A nanobody against a DUF6036 domain-containing protein

The target was a DUF6036 domain-containing protein from Verrucomicrobiota, possibly a single domain of it, and the binder was a nanobody. All structures were modeled, and every effect on binding is a prediction drawn from them, not a measurement. Numbering runs sequentially along each chain and follows no antibody scheme.

Target sequence: MTLIALQHLLRSAAALADDRQFLVLGSAALLASLPELGEAEGLLTSTYDADLCPDPFDELTAVMLDEALGEDRAYFRKHGYHADILRDSILQTLPAGWRGRLVDVPGCPDAHALDPHDLAAVKLLVGRPKDLALVRQLLASGRLDPRILRERTEALDLPVESKPALFVRFDAVAGAGNG

Starting nanobody: QVQLQESGGGLVQAGGSLRLSCAASGGDTDFSAMAWFRQAPGKAREFAAGITYDGIITDYEDSVKGRFTISRDNAKNTMYLQMNSLKPEDTAVYYCAADRQLGFYTARLSGRKIYWGKGTQVTVSS

Predicted complex (target, then binder):
């Protein structure tokens, strides 16, 4: 997924639902801050989807966007990339204050992307091997600050009994020697 | 094509125990979240328990807390529901559900493309 591909996808979404803003969530959100990740040998070269949430959300808009831009639709067959349309219930998983940290998507005035540290905190919560690998690589390349990531992980609205296990994972991913 | 297969349902006396299993096969099975839903006769399908990929977050409907335990074995692509101290009101068809999209927070799958099993009947007699 390149920034150009994300821009084309978002402009297509805006044309279909011109009374909406779009939140870019998931790994494609990184392209707004770190467009080099979509270039040759970048971390997002094998990413073909963008996770989008219409803002405000409604089911009819989501169905229309999915039919036009979704996986296995004509757009995907033509371009090789697609949208995954999310319900706004996903927004409850984001670190407190996330709206104030949204990043503008270049060339897409109707689209805003999740901050890279907020995205990484959600990836730690989900905890799939590919999610943790992405976070490790962003930390190792200096694209994330482990102190900020720790603050965003703390800002996740979770049951108190779940936080100790999450911070064990944070320590394993951030590397004990990196502080 | 992803398939979810429930097993372990049956008839049990009140106070008894059952263990449900949900095996995932076909396609990509590294779901970000999985859950058990149940549907009692004449009622809507309702959330019972949910678990994230490696189990850091679990959540339960209030009526099953302390009696039901959800777990997941990613090496076997299988989710479990241990049901203890069963009551007649636990009688329902139990459905496995899975979600590949971003995060499963408290009580609900968040994606629009939820995979569902066919269900397994649990009947609790007095």
């Amino acid at each position: 997924m390149t920034l150009i591909a994300l821009q084309h996808l978002l402009r297509s979404a805006a044309a279909l639902a011109d009374d909406r803003q779009f939140l870019v969530l998931g790994s494609a959100a990184l392209l707004a801050s770190l467009p080099e990740l979509g270039e040759a040998e970048g971390l997002l070269t094998s990413t073909y989807d963008a996770d989008l949430c219409p803002d405000p959300f409604d089911e009819l808009t989501a169905v229309m966007l999915d039919e036009a831009l979704g996986e296995d639709r004509a757009y995907f067959r033509k371009h090789g990339y697609h949208a995954d349309i999310l319900r706004d219930s996903i927004l409850q998983t984001l670190p407190a204050g996330w709206r104030g940290r949204l990043v503008d998507v270049p060339g897409c005035p109707d689209a805003h992307a999740l901050d890279p540290h907020d995205l990484a905190a959600v990836k730690l919560l989900v905890g799939r091997p590919k999610d943790l690998a992405l976070v490790r690589q962003l930390l190792a390349s200096g694209r994330l600050d482990p102190r900020i990531l720790r603050e965003r992980t703390e800002a996740l609205d979770l049951p108190v009994e779940s936080k100790p296990a999450l911070f064990v994972r944070f320590d394993a991913v951030a590397g004990a020697g990196n502080g | 094509q992803v398939q979810l297969q429930e097993s372990g349902g049956g008839l049990v006396q009140a106070g008894g125990s059952l263990r449900l299993s949900c095996a995932a096969s076909g396609g990509d099975t590294d779901f970000s979240a999985m859950a058990w839903f149940r549907q009692a006769p004449g009622k809507a399908r309702e959330f019972a328990a949910g678990i994230t990929y490696d189990g850091i977050i679990t959540d339960y409907e209030d009526s099953v807390k302390g009696r039901f335990t959800i777990s997941r074995d990613n090496a076997k692509n299988t989710m479990y529901l241990q049901m203890n101290s069963l009551k007649p009101e636990d009688t329902a068809v139990y459905y496995c559900a899975a979600d590949r999209q971003l995060g499963f927070y408290t009580a609900r799958l968040s994606g629009r493309k939820i995979y569902w099993g066919k269900g397994t009947q649990v009947t609790v007699s007095s």

The starting design leaned mainly on two loops. In CDR2, Tyr53 lay against target Arg128 and Pro129, Asp54 paired with target Arg169, and Ile56 and Ile57 covered a patch including target Leu125, Leu158 and Leu166. CDR3 reached from target Leu25 and Leu86 to the helix bearing Glu59 and Asp66, which formed salt bridges with binder Arg112 and Lys113, respectively. This design served as the first lead.

The first variant, L109V, shortened a CDR3 leucine that had no steady target contact. With it, the binder likely ranked alongside the current lead. Valine also stayed clear of the target, which probably made the change in size immaterial.

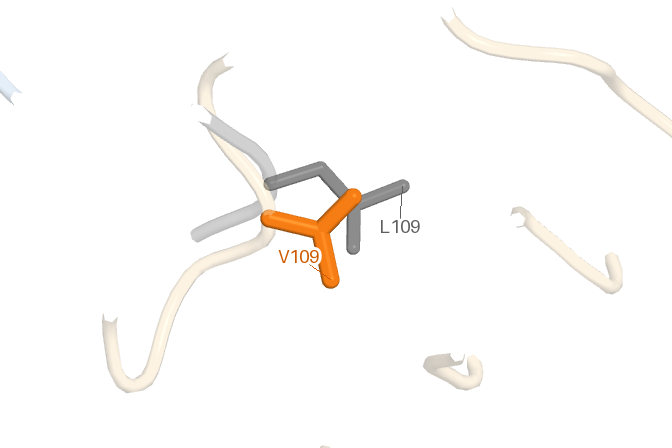
L109V, with the old side chain gray and the new one orange; target residues, blue in these close-ups, are too distant to appear here. Throughout, dashed lines are the polar contacts of just the one model drawn; the text goes by what most predictions agree on, which may be fewer bonds.

G103S added a side chain to a CDR3 glycine that grazed target Ile90 and Thr93. The mutation was predicted to leave binding unchanged. Serine only brushed Ile90, apparently fitting without adding anything useful.

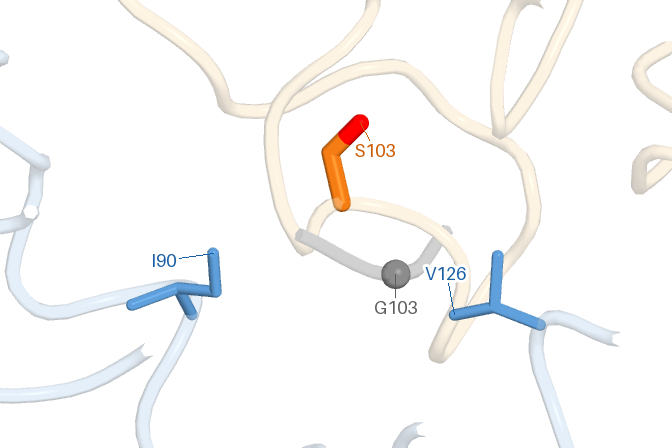
G103S with target Ile90 and Val126.

S110T altered a CDR3 serine in faint contact with target Arg87, Ser89 and Ile90. In the model, this form gripped about as tightly as the lead. Threonine kept the hydroxyl and only skimmed Arg87 and Ser89, so its extra methyl probably found little to bury.

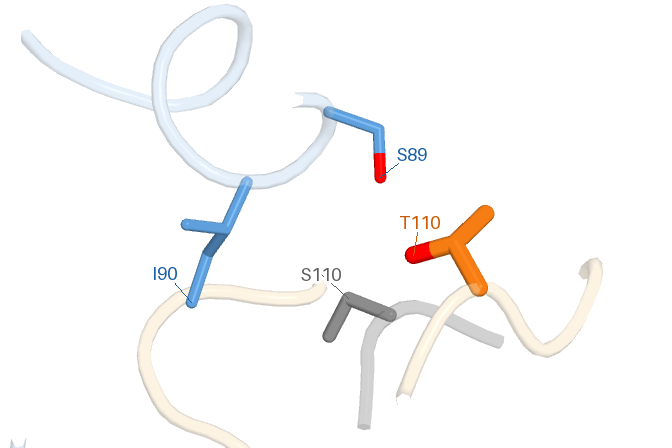
S110T with target Ser89 and Ile90.

L102V/R112K changed two CDR3 residues: Leu102, which touched target Leu25, and Arg112, which paired with target Glu59 and lay along Ala62, Ile85 and the like-charged Arg87. The pair was flagged as probably far looser than the lead. Valine met target Val122 instead of Leu25, lysine merely rested against Asp66, and binder Lys113 lost its salt bridge. Preserving the charge had not preserved the contacts, though either mutation could have been responsible.

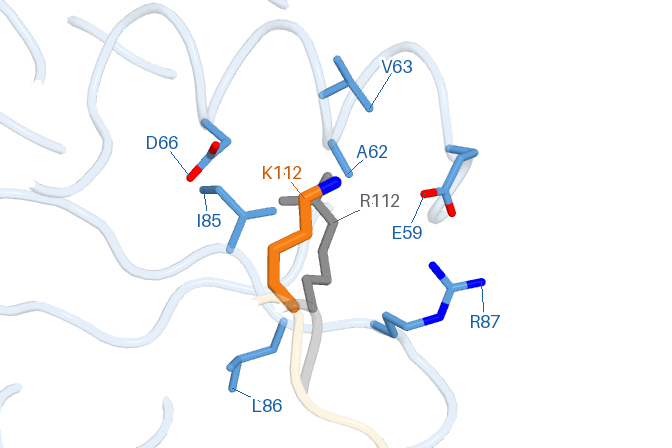
R112K with target Glu59, Ala62, Asp66, Ile85 and Arg87.

Y53F/G111I removed the hydroxyl from Tyr53, beside target Arg128 and Pro129, and enlarged Gly111, whose backbone hydrogen-bonded to target Arg87. This binder likely ranked far below the lead. Phenylalanine spread along target Val126 to Pro129 and isoleucine met Phe57, Ala62, Ile85 and Arg87, but the pose shifted and binder Arg112 parted from Glu59. Crowding at position 111 was a plausible cause, though it was not isolated.

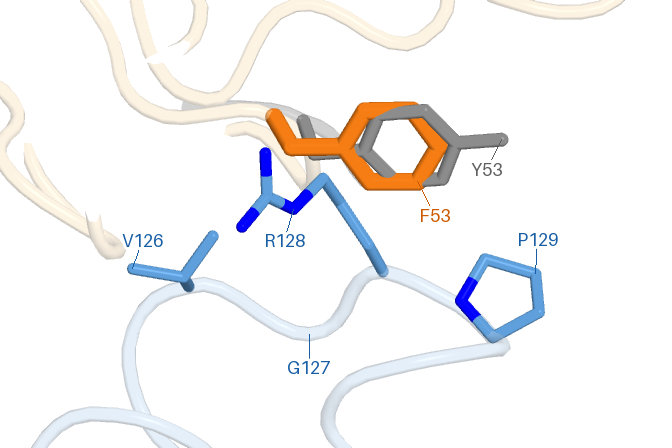
Y53F with target Val126, Gly127, Arg128 and Pro129.

Y105F took the hydroxyl from a CDR3 tyrosine resting on target Gln92 and Thr93. No change in binding was predicted. Phenylalanine kept both partners, suggesting that the ring supplied the contact.

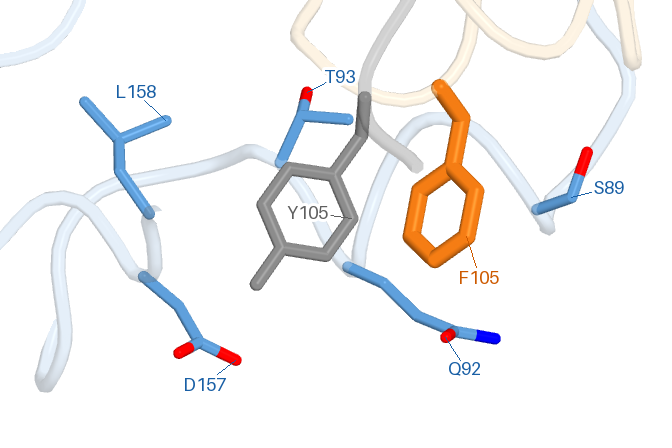
Y105F with target Ser89, Gln92 and Thr93.

R112L replaced the arginine that paired with target Glu59 and flanked Ala62, Ile85 and Arg87. The leucine form was modeled as gripping just as tightly. It gave up the salt bridge but nestled among target Ala62, Asp66, Ile85 and Arg87. Nonpolar packing and relief of the repulsion from Arg87 may have offset the loss.

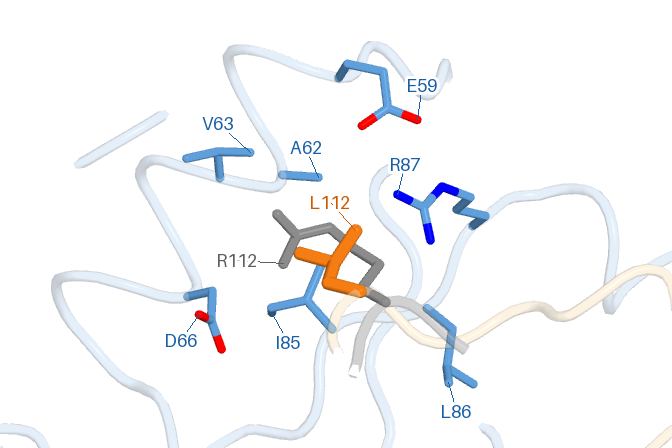
R112L with target Glu59, Ala62, Asp66, Ile85 and Arg87.

S110R/R112K placed arginine where serine had skimmed target Arg87, Ser89 and Ile90, and lysine where arginine had paired with Glu59. It was flagged as probably much looser than the lead. The model found no dependable placement for the binder, so contacts could not explain the result. An added positive charge near target Arg87 may have been unfavorable, but the lysine was equally suspect.

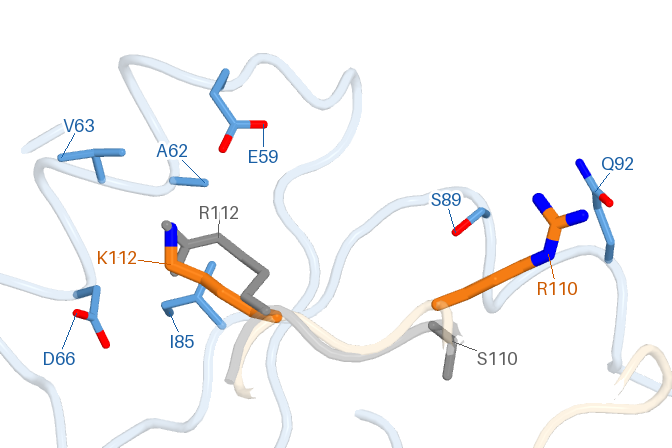
S110R/R112K with target Glu59, Asp66, Ile85, Ser89 and Gln92.

Y105S/G111M removed the ring lying on target Gln92 and Thr93 and enlarged the glycine bonded to Arg87. The binder likely ranked far below the lead. Serine only grazed target Ser89, while methionine met Ala62, Val63 and Ile85. Again the pose moved and binder Arg112 lost Glu59. This recurrence suggested little room at position 111, although the missing ring could also have mattered.

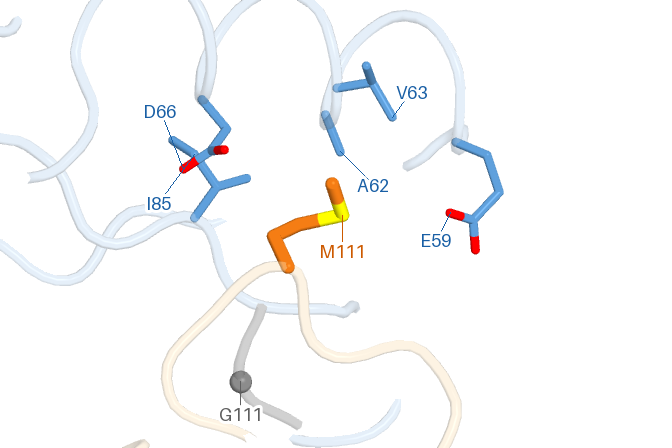
G111M with target Glu59, Ala62, Val63 and Ile85, the old binder superimposed on the new pose.

K113F exchanged the CDR3 lysine paired with target Asp66 for an aromatic residue. It was predicted to weaken binding. Phenylalanine found no steady partner, and binder Arg112 also lost its bridge to Glu59. Giving up both ion pairs on this acidic helix without compensation probably accounted for the decline.

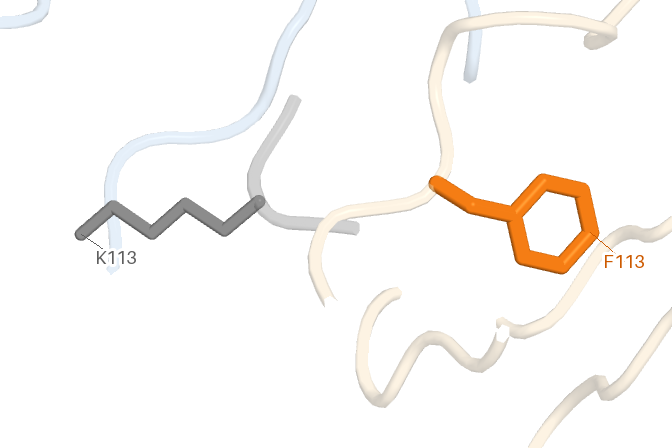
K113F, with the old binder superimposed on the new pose and no target residue near enough to show.

L102I swapped the leucine touching target Leu25 for its isomer. This form was expected to grip just as tightly as the lead. Isoleucine kept Leu25 and added target Asp51 and Leu86, but similar bulk apparently gave a similar fit.

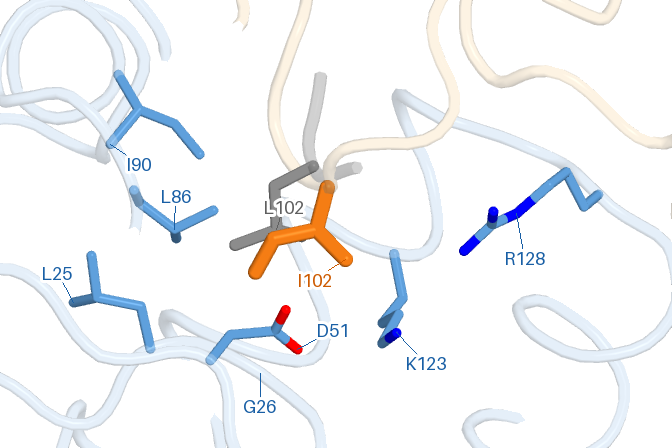
L102I with target Leu25, Gly26, Asp51 and Leu86.

L102M/R112V changed the same leucine on target Leu25 together with the arginine paired with Glu59. It was flagged as probably indistinguishable from the lead. Methionine reached target Leu25, Gly26 and Asp51, hydrogen-bonding to the last through its backbone. Valine sat among target Ala62, Val63, Asp66, Ile85 and Arg87, and new backbone hydrogen bonds joined binder positions 112 and 110 to Ile85 and Arg87. These gains may have balanced the loss of the salt bridges to both Glu59 and Asp66.

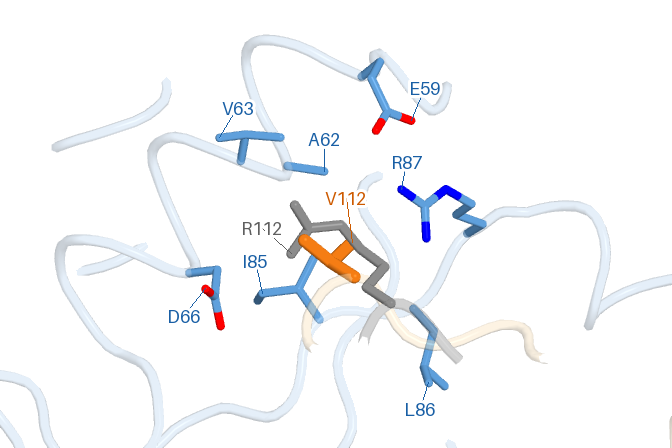
R112V with target Ala62, Val63, Asp66, Ile85 and Arg87.

D54S/I57L/L102F involved both loops. Binder Asp54 had paired with target Arg169, Ile57 had touched Leu125 and Leu158, and Leu102 had touched Leu25. With these mutations, the binder likely ranked above the current lead, and it took over that role. Serine traded the salt bridge for hydrogen bonds to the backbone of target Leu125 and Val126, and leucine added Pro159. Phenylalanine filled a largely nonpolar pocket lined by target Leu25, Gly26, Asp51, Leu86, Leu119 and Val122. Fuller burial and a closer CDR2 fit were both plausible reasons, but their shares could not be separated.

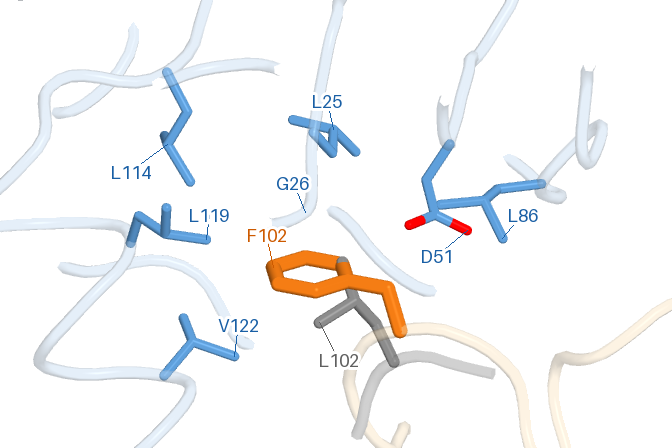
L102F with target Leu25, Gly26, Asp51, Leu86, Leu119 and Val122.

Q101K, made on this new lead, charged a CDR3 glutamine that lay against target Leu86. Binding was predicted to stay the same, and the mutation was not kept. Lysine retained Leu86 and formed salt bridges with target Asp49 and Asp84. The cost of stripping water from these charges may have canceled their attraction.

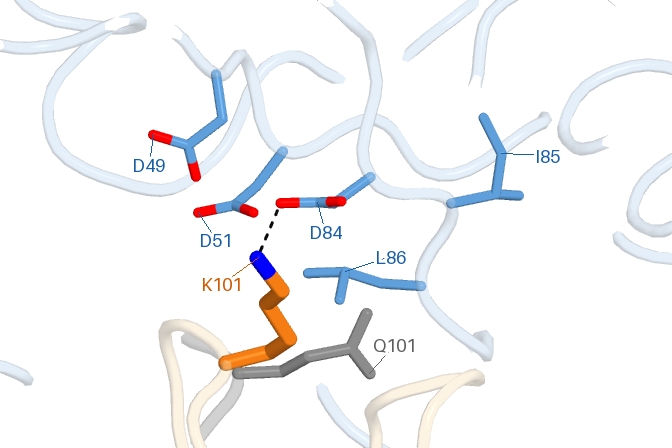
Q101K with target Asp49, Asp84 and Leu86.

T52L/R100N changed CDR2 Thr52, which just reached target Leu125, and CDR3 Arg100, whose backbone hydrogen-bonded to target Arg128. This form was modeled as gripping more tightly and became the lead. Leucine settled against Leu125, while asparagine made no steady contact. Better nonpolar packing may have helped, as may removing a positive charge near Arg128; neither mutation was tried alone.

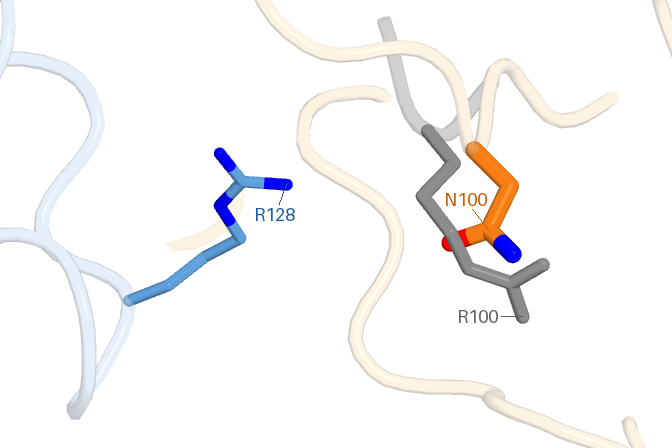
R100N with target Arg128.

R112N put a small polar residue in place of the arginine that, in this lead, paired with target Glu59 and touched Ala62, Val63, Ile85 and Arg87. It was flagged as probably no tighter or looser, and the arginine stayed. Asparagine lay against target Asp66 and Ile85 and hydrogen-bonded to the Ile85 backbone. As with leucine, other contacts seemed able to stand in for the salt bridge.

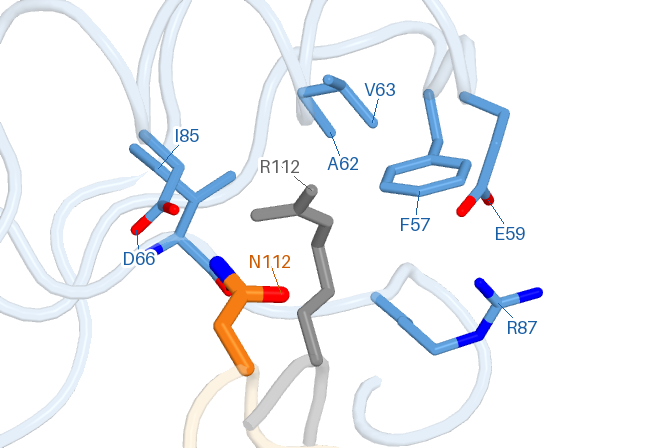
R112N with target Glu59, Asp66, Ile85 and Arg87.

A107L enlarged a CDR3 alanine with no steady target contact. With it, the binder likely ranked above the lead, and the mutation was kept. Leucine had no steady partner either, so direct contacts did not explain the gain. Elsewhere, binder Leu52 gained target Val126 and binder Phe102 exchanged Gly26 for Asp84, hinting at an indirect effect on loop shape.

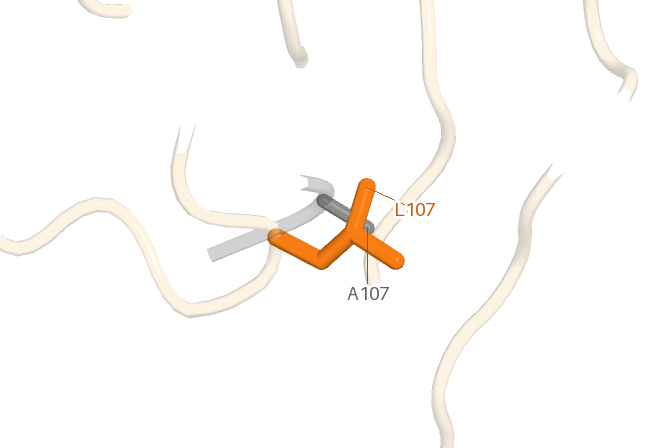
A107L, with no target residue near enough to show.

The best design overall was thus T52L/D54S/I57L/R100N/L102F/A107L, predicted to bind far better than the start, with a confidently modeled interface. In that model, binder Phe104 occupied the pocket around target Leu25, Leu86, Ile90 and Val122, with binder Phe102 alongside on Asp51, Asp84 and Leu86.

Final nanobody: QVQLQESGGGLVQAGGSLRLSCAASGGDTDFSAMAWFRQAPGKAREFAAGILYSGILTDYEDSVKGRFTISRDNAKNTMYLQMNSLKPEDTAVYYCAADNQFGFYTLRLSGRKIYWGKGTQVTVSS

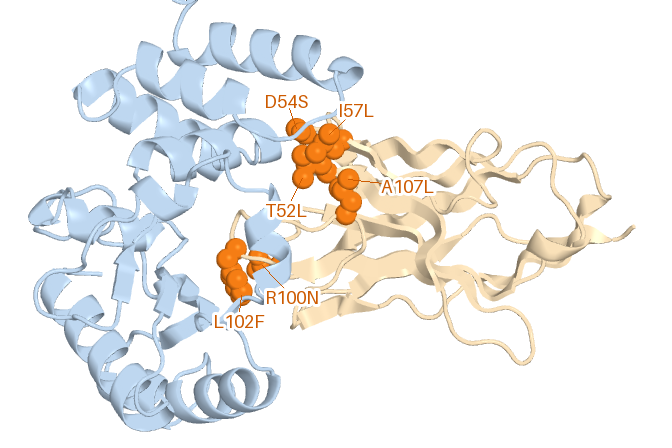
The final complex, with the target pale blue, the binder pale orange and side chains that differ from the start as orange spheres.

Against this target, the predictions favored nonpolar coverage supported by backbone hydrogen bonds. In CDR2, that meant aliphatic residues at 52, 56 and 57 around target Leu125, a ring at 53 along Val126 to Pro129, and a small polar residue at 54 bonding to the target backbone. In CDR3, it meant aromatic residues at 102 and 104 in and beside the Leu25 and Leu86 pocket, a ring at 105 near target Thr93, and small residues at 110 and 111 against target Arg87. Leucine at 107 was favored without a steady contact of its own.

Salt bridges were a less reliable guide: adding them at binder position 101 brought no predicted gain, and position 112 tolerated leucine or asparagine. The predictions argued against phenylalanine in place of Lys113. They also disfavored every variant with a bulky residue at 111 or lysine at 112, although each of those carried a second mutation that may share the blame.